Editing a minibinder against an archaeal flagella protein

The target is the archaeal flagella protein FlaD/E domain-containing protein from Halobacteria.

Target sequence: MSAEGEDRDARIEALGDRAREERERFDPPSDPDERALSYLREGLWPVLAVYIEARSSGERLSRAEHAALEDALNEWLELYALCYGVGIDSEFSVRETAELFVETHNIRDTAQLLTHVPARR

Starting binder sequence: PPFSFREYLRRNFGNFGFPSEEDFEEFLDFLEEQGVDVAELAAELAEAGDPDAGRAVFFRFLRELLSRD

The predicted pose of the binder on its target:
């Protein structure tokens, strides 16, 4: 089956679409930590998985795929920060985010270090 | 039964930062398609002895993958 490339494009599109849908119906959560973790689990981790797969293969992301993946990344990080009532400048690089993830071994620490949300201490 | 690289990673997939088994299975297939030396990784994971040490081994391996040209 020639589904691998089509699967990747579909995965990226779905991640962006899901973030946009979530943004349109966003209500401040009663448990910010719980909602924020769900956004990291459902959005940020899948974005990083796509990137890591592509970086390690001979089939690198196209320019359009890379841009769409970074758009999705930043939409999910904005949702993460909104859980804590914070609007952020959402222009983080997917490459730098992936590098931070592999250094911290922790998706929540990655998001907090990038966004400074929630404030430590 | 002998150590299984795939079973070890599957059993610990949450510890490796993946939110669903489907995504993790795709990532494992990716590793095999890239010619990853699963025997060396498997030996290191078997020697790790616990999930936290295994996580450190796995993320060091991911870092090496991201450094490829």
């Amino acid at each position: 089956m020639s589904a691998e490339g089509e699967d990747r494009d579909a995965r990226i599109e779905a991640l962006g679409d899901r973030a946009r849908e979530e943004r349109e119906r966003f209500d401040p959560p009663s448990d910010p930590d719980e909602r924020a973790l769900s956004y990291l689990r459902e959005g940020l981790w899948p974005v990083l998985a796509v990137y890591i797969e592509a970086r390690s293969s001979g089939e690198r992301l196209s320019r359009a795929e890379h841009a769409a993946l970074e758009d999705a990344l930043n939409e999910w990080l904005e949702l993460y920060a909104l859980c804590y009532g914070v609007g952020i400048d959402s222009e983080f690089s997917v490459r730098e985010t992936a590098e931070l993830f592999v250094e911290t071994h922790n998706i929540r620490d990655t998001a907090q270090l990038l966004t400074h949300v929630p404030a430590r201490r | 039964p002998p150590f299984s690289f795939r079973e070890y990673l599957r059993r610990n997939f949450g510890n490796f930062g993946f939110p669903s088994e489907e995504d993790f299975e795709e990532f494992l297939d990716f590793l095999e398609e890239q010619g990853v030396d699963v025997a060396e990784l498997a030996a290191e994971l078997a020697e790790a002895g616990d999930p936290d040490a295994g996580r450190a081994v796995f993320f060091r391996f991911l870092r090496e993958l991201l450094s490829r040209d």

All structures and effects on binding described here are computed, not measured.

1. What happens when the starting binder takes F18L, in a loop, and E26D, in helix 2? Result: Predicted binding stays about the same, and the start remains the current lead. The start has no reliable placement on the target. In the variant, L18 rests against target F101 and makes a backbone hydrogen bond to target R41, while D26 finds no lasting partner. These contacts bring no clear advantage.

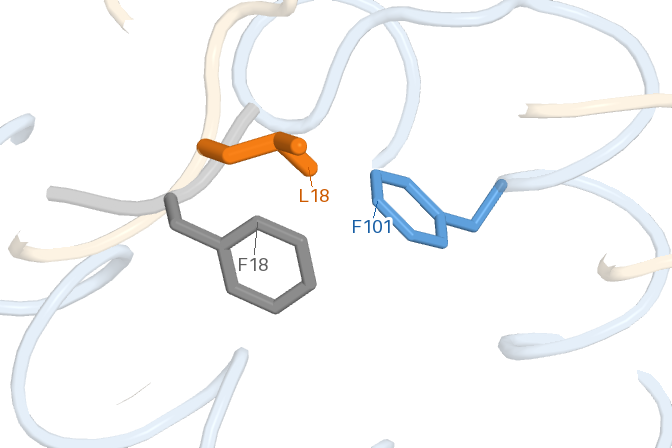
F18L near target F101, with the old binder laid onto the new pose, the old side chain gray, the new one orange and the target residue blue. Only one of the repeated predictions is pictured each time, with dashes for its possible hydrogen bonds; only those that persist from model to model count as bonds in the text.

2. How does F18L fare when paired with F16L, in helix 1? Result: The pair is computed to be roughly neutral and is not kept. Both aromatic rings give way to smaller hydrophobic side chains, and the binder's position remains uncertain.

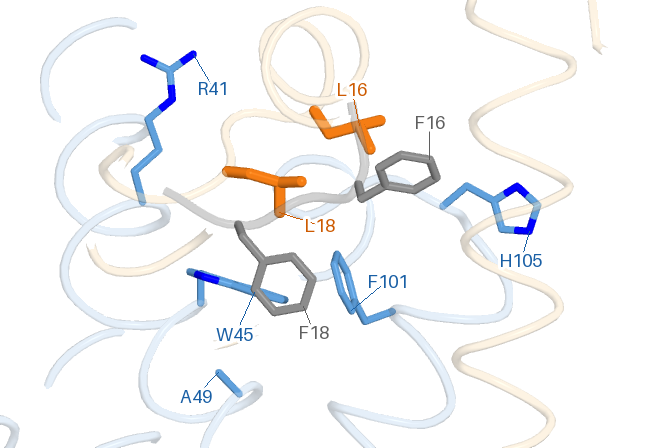
F18L and F16L, with target R41, W45, A49, F101 and H105.

3. What does R63K, in helix 4, do? Result: There is no appreciable predicted change, so the start is still the current lead. Lysine preserves the positive charge, but neither design docks convincingly, so the round says little about what this position needs.

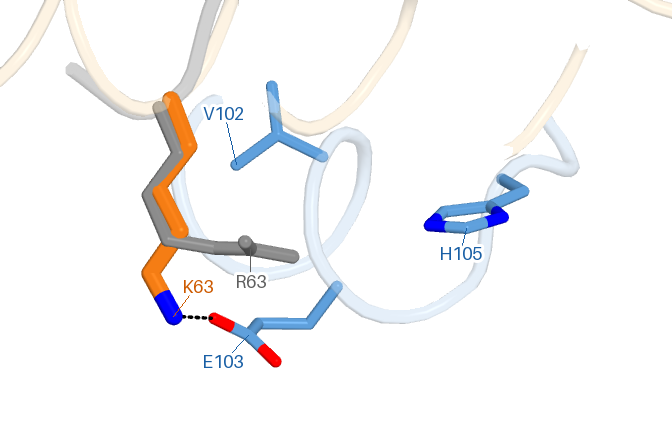
R63K, with target V102, E103 and H105.

4. What follows from F30N, which puts a small polar amide in helix 2? Result: The modelled interface improves greatly, and this design becomes the current lead. The binder now adopts a defined position, with N30 lying against target E53 and hydrogen bonding to it. An amide can donate a hydrogen bond to a carboxylate, whereas a phenyl ring cannot, which probably makes asparagine the better neighbor for this acidic residue.

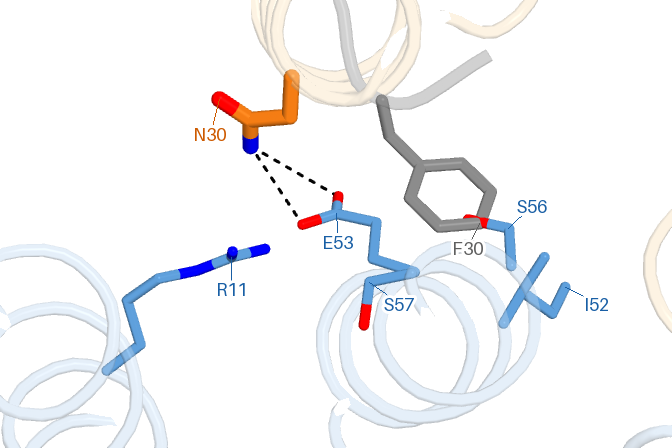
F30N, with target I52, E53, S56 and S57 among the residues drawn.

5. How does the current lead respond to R63G and L66F, both in helix 4? Result: It is predicted to bind far worse, and both edits are dropped. Beforehand, R63 hydrogen bonds to the backbone of target V102, while L66 nestles among target Y51, I52, R55, A98 and V102. The variant has no dependable placement. Glycine removes the bonding side chain and may loosen the helix, and phenylalanine may crowd the leucine's site, so either could be responsible.

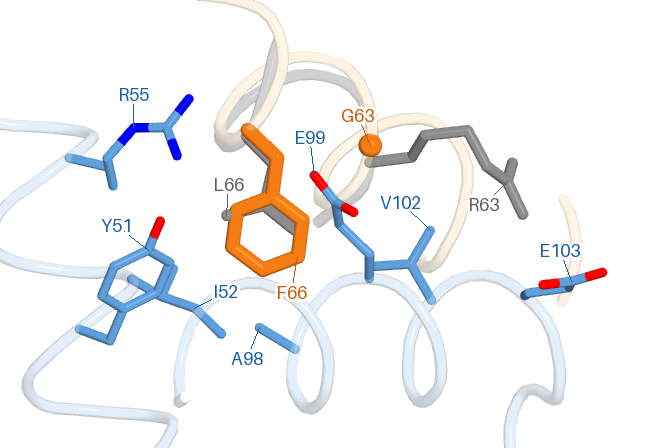
L66F and R63G, with target residues including Y51, I52, R55, A98 and V102.

6. What is the effect of L31A in helix 2 together with F58M in helix 4? Result: This is a predicted loss, and the current lead stands. L31 leans on target E53, a contact that alanine does not maintain. Binder L62 also loses target V102 and L66 loses target I52, despite new contacts nearby. Position 58 has no steady contact with the target in either form, so any effect of methionine is probably indirect, perhaps through the binder's fold.

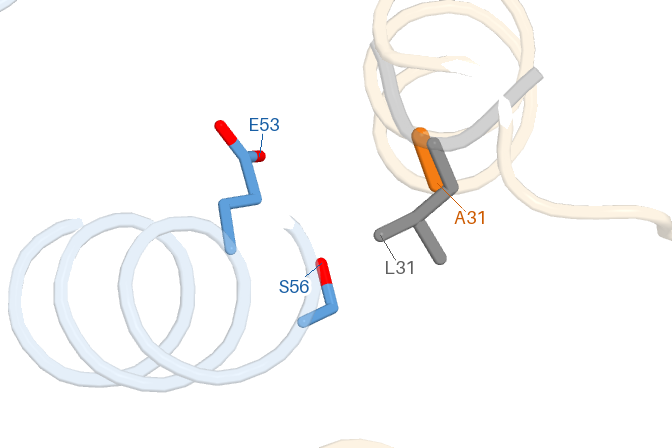
L31A, with target E53 and S56.

7. What comes of L66D in helix 4 and R68Q in the following loop? Result: The modelled interface deteriorates, so neither edit stays. D66 retains the backbone hydrogen bond to target R55 and adds a salt bridge with it, but gives up the leucine's hydrophobic packing. Binder L62 parts from target V102, and Q68 loses the arginine's faint contact with target R55 and S56. The charge pair seems insufficient to replace the buried nonpolar surface.

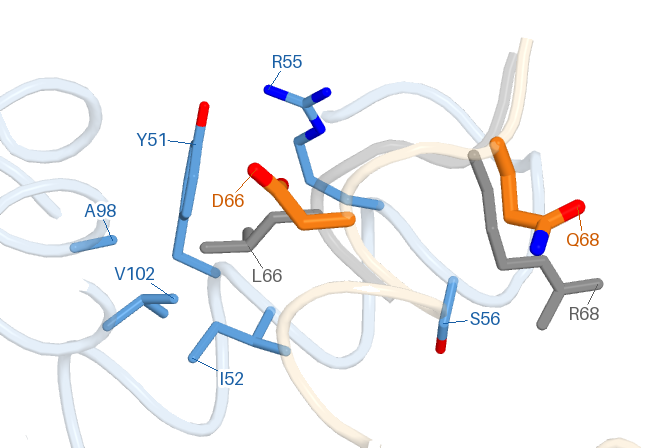
L66D and R68Q, with target Y51, I52, R55, S56, A98 and V102.

8. How do the loop edit G17T and the helix 2 edit N30Y fare together? Result: They are computed to be strongly unfavorable and are discarded. G17 only grazes target L37 and I107, whereas N30 hydrogen bonds to target E53, and the variant cannot be placed reliably. Tyrosine returns an aromatic ring to position 30, echoing the poorly placed start, although losing glycine's flexibility could also matter.

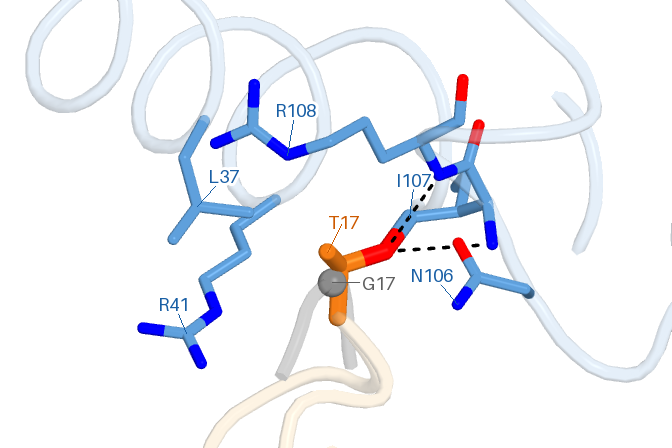
G17T, with target L37, R41, N106, I107 and R108.

9. What does L65H, in helix 4, do on its own? Result: The variant is predicted to bind worse, and leucine stays. L65 touches the hydrophobic target I52, while the more polar histidine lies against target S56. Binder V36 also gains contact with that serine, but hydrogen bonds from binder F18 to target R41 and binder Q34 to target S56 disappear. The edit appears to shift the wider fit.

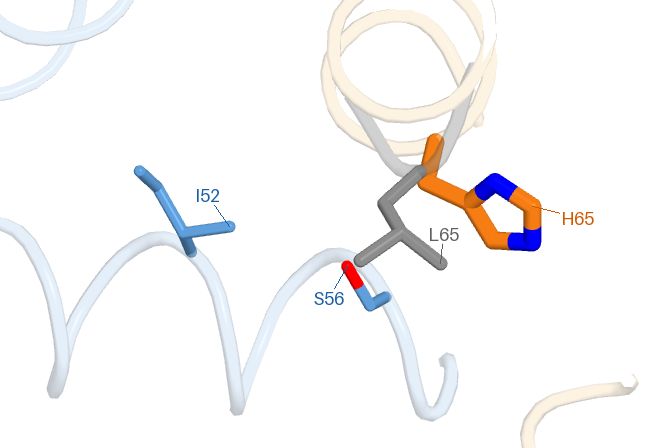
L65H, with target I52 and S56.

10. What happens when helix 1 takes F13R and F16I? Result: The pair gives a predicted gain and joins F30N in the current lead. The contacts do not explain why. F13 has no steady partner, and R13 sits near the like charge of target R41. Position 16 trades packing against target R108 for a glancing touch on target L37, and binder F18 loses its backbone hydrogen bond to target R41. Neither edit can be credited separately.

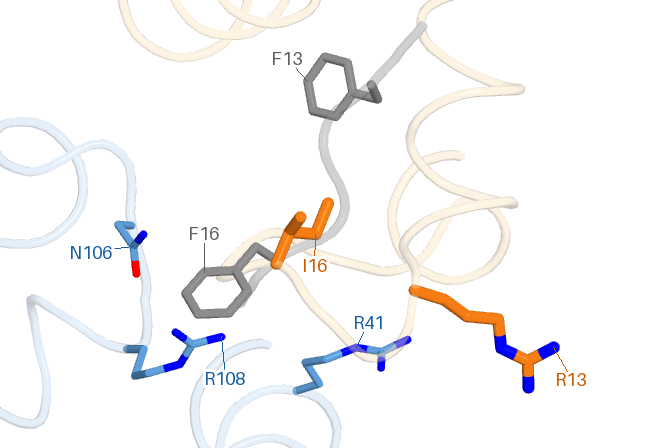
F16I and F13R, with target R41, N106 and R108.

11. What do Y8F and N15F, also in helix 1, bring? Result: The modelled interface improves greatly, and both edits enter the current lead. N15 merely brushes target L37 and R108, whereas the backbone of F15 hydrogen bonds to the backbone of target I107. Since the ring does not form that bond, it may help by positioning the chain. Position 8 makes no lasting target contact either way. Binder R13 and R63 gain packing against target R41 and V102 respectively, while binder L65 and L66 leave target I52.

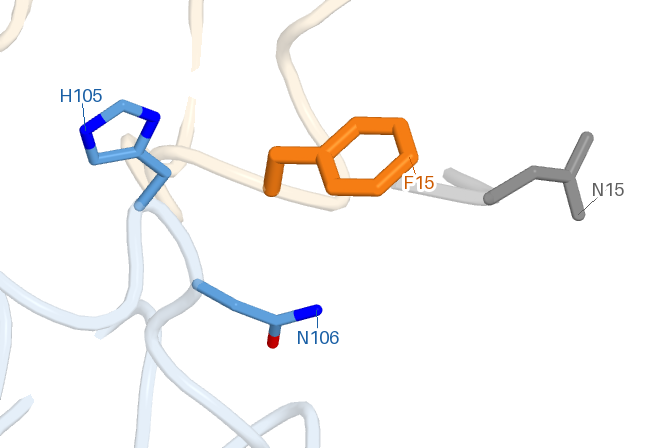
N15F, with target H105 and N106 and the old binder laid onto the new pose.

12. How does the design fare with F27A in helix 2 and D69Y at the C-terminus? Result: The predicted loss is large, and the current lead is unchanged. F27 spans target W45, A49, I52 and E53, while D69 only skims target R60. The variant no longer settles into a clear position. Removing the broadly packed ring is the likelier cause, though the edits are not tested apart.

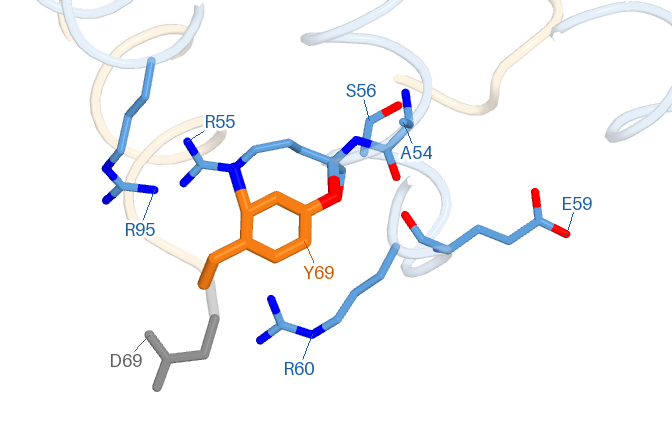
D69Y, with target residues including R55, S56, E59 and R60.

13. What about F27N and Q34N, both in helix 2? Result: This design is predicted to bind far worse and is set aside. Its docking is again uncertain. Asparagine is small and polar for the largely hydrophobic patch under F27, and shortening Q34 may cost its contact with target S57. Together with round 12, this suggests that position 27 needs nonpolar bulk.

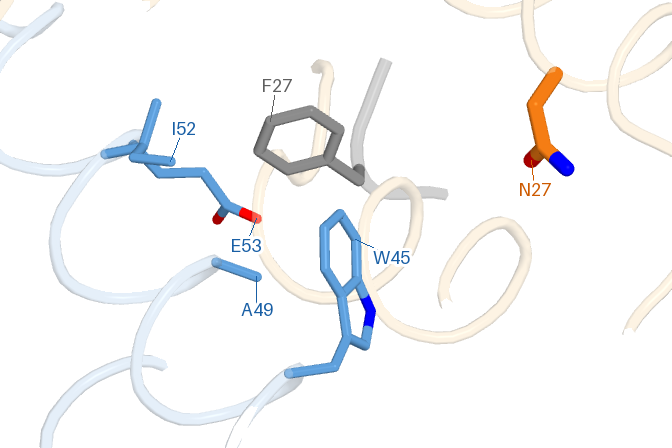
F27N, with target W45, A49, I52 and E53 and the variant laid onto the earlier design's pose.

14. What is the effect of L62I and R63D in helix 4? Result: The modelled interface deteriorates sharply, and neither edit is kept. In the current lead, L62 fits against target I52, F101 and V102, and R63 both touches that valine and hydrogen bonds to its backbone. The variant has no trustworthy placement. Isoleucine's branching may spoil the fit, and the short, acidic aspartate cannot replace arginine as a hydrogen bond donor.

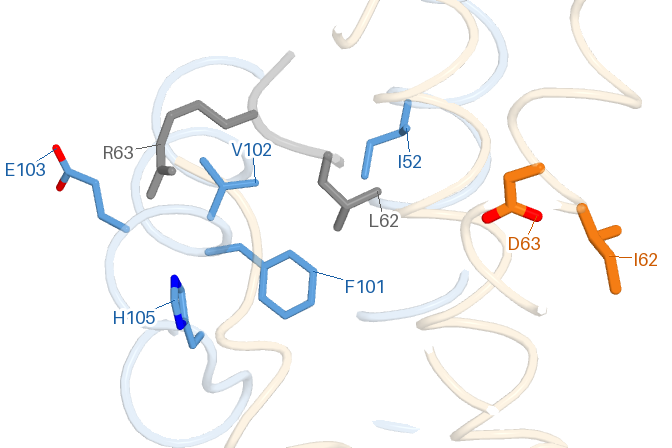
L62I and R63D, with target I52, F101, V102, E103 and H105 and the variant laid onto the earlier design's pose.

15. How do I16R in helix 1 and R63E in helix 4 turn out? Result: They are computed to be highly unfavorable, so the current lead holds. I16 by now rests on target W45, and the edits leave the binder without a well-defined position. Arginine puts a charge at that hydrophobic contact. Glutamate, like aspartate, cannot donate the bond to target V102 and may be repelled by target E103. Either edit could account for the loss.

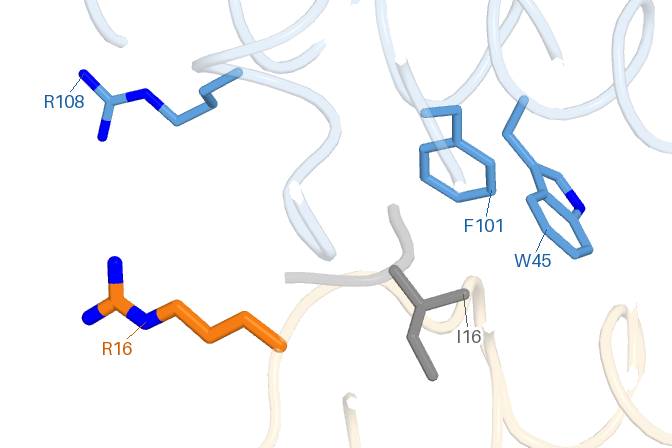
I16R, with target W45, F101 and R108 and the variant laid onto the earlier design's pose.

16. What happens when F15N restores the original helix 1 residue while F8 remains? Result: A large predicted loss follows, and F15 stays. The backbone bond to target I107 gives way to light contact with target H105 and N106. Binder R13 and P19 lose their packing on target R41, and binder L62 leaves target F101. New hydrogen bonds from binder F18 and Q34 do not compensate. This isolates position 15 and points to N15F as the main source of the gain in round 11.

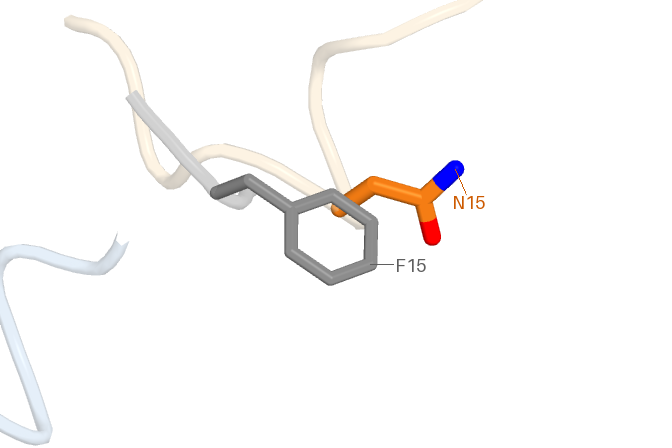
F15N, with the old binder laid onto the new pose and no target residue close enough to be drawn.

The best design overall comes from round 11. It carries Y8F, F13R, N15F, F16I and F30N, has a confidently modelled interface, and is predicted to bind far better than the start.

Final binder sequence: PPFSFREFLRRNRGFIGFPSEEDFEEFLDNLEEQGVDVAELAAELAEAGDPDAGRAVFFRFLRELLSRD

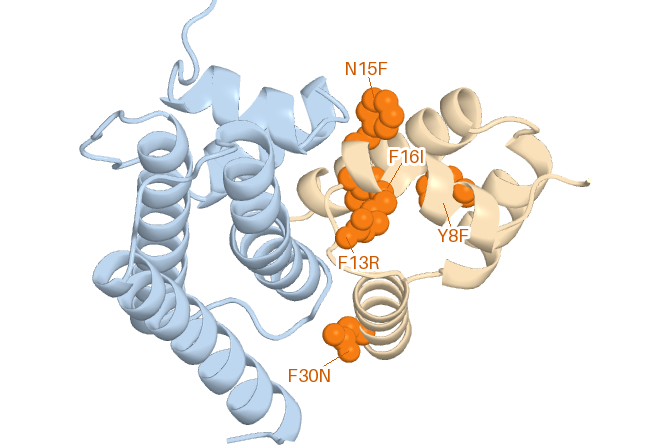
The final complex, with the target pale blue, the binder pale orange and the side chains that differ from the start as orange spheres.

For this target, the predictions favor broad hydrophobic contact supported by well-placed hydrogen bonds. Binder I16, F18, P19, F24 and F27 gather around target W45, with F27 extending to target A49 and I52. From helix 4, F59 and L62 cover target F101 and V102, and L66 fits beside target Y51 and A98. Single edits give the firmest evidence, favoring asparagine at binder position 30 opposite target E53, phenylalanine at 15, where the backbone meets target I107, and leucine over histidine at 65.

Paired edits suggest, less certainly, keeping a large nonpolar side chain at binder position 27, leucines at 31, 62 and 66, and arginine at 63 to reach the backbone of target V102. The predictions disfavor designs with an aromatic ring at 30, a small residue at 27, glycine or an acid at 63, or a bulky ring or negative charge at 66, even when that charge forms a salt bridge.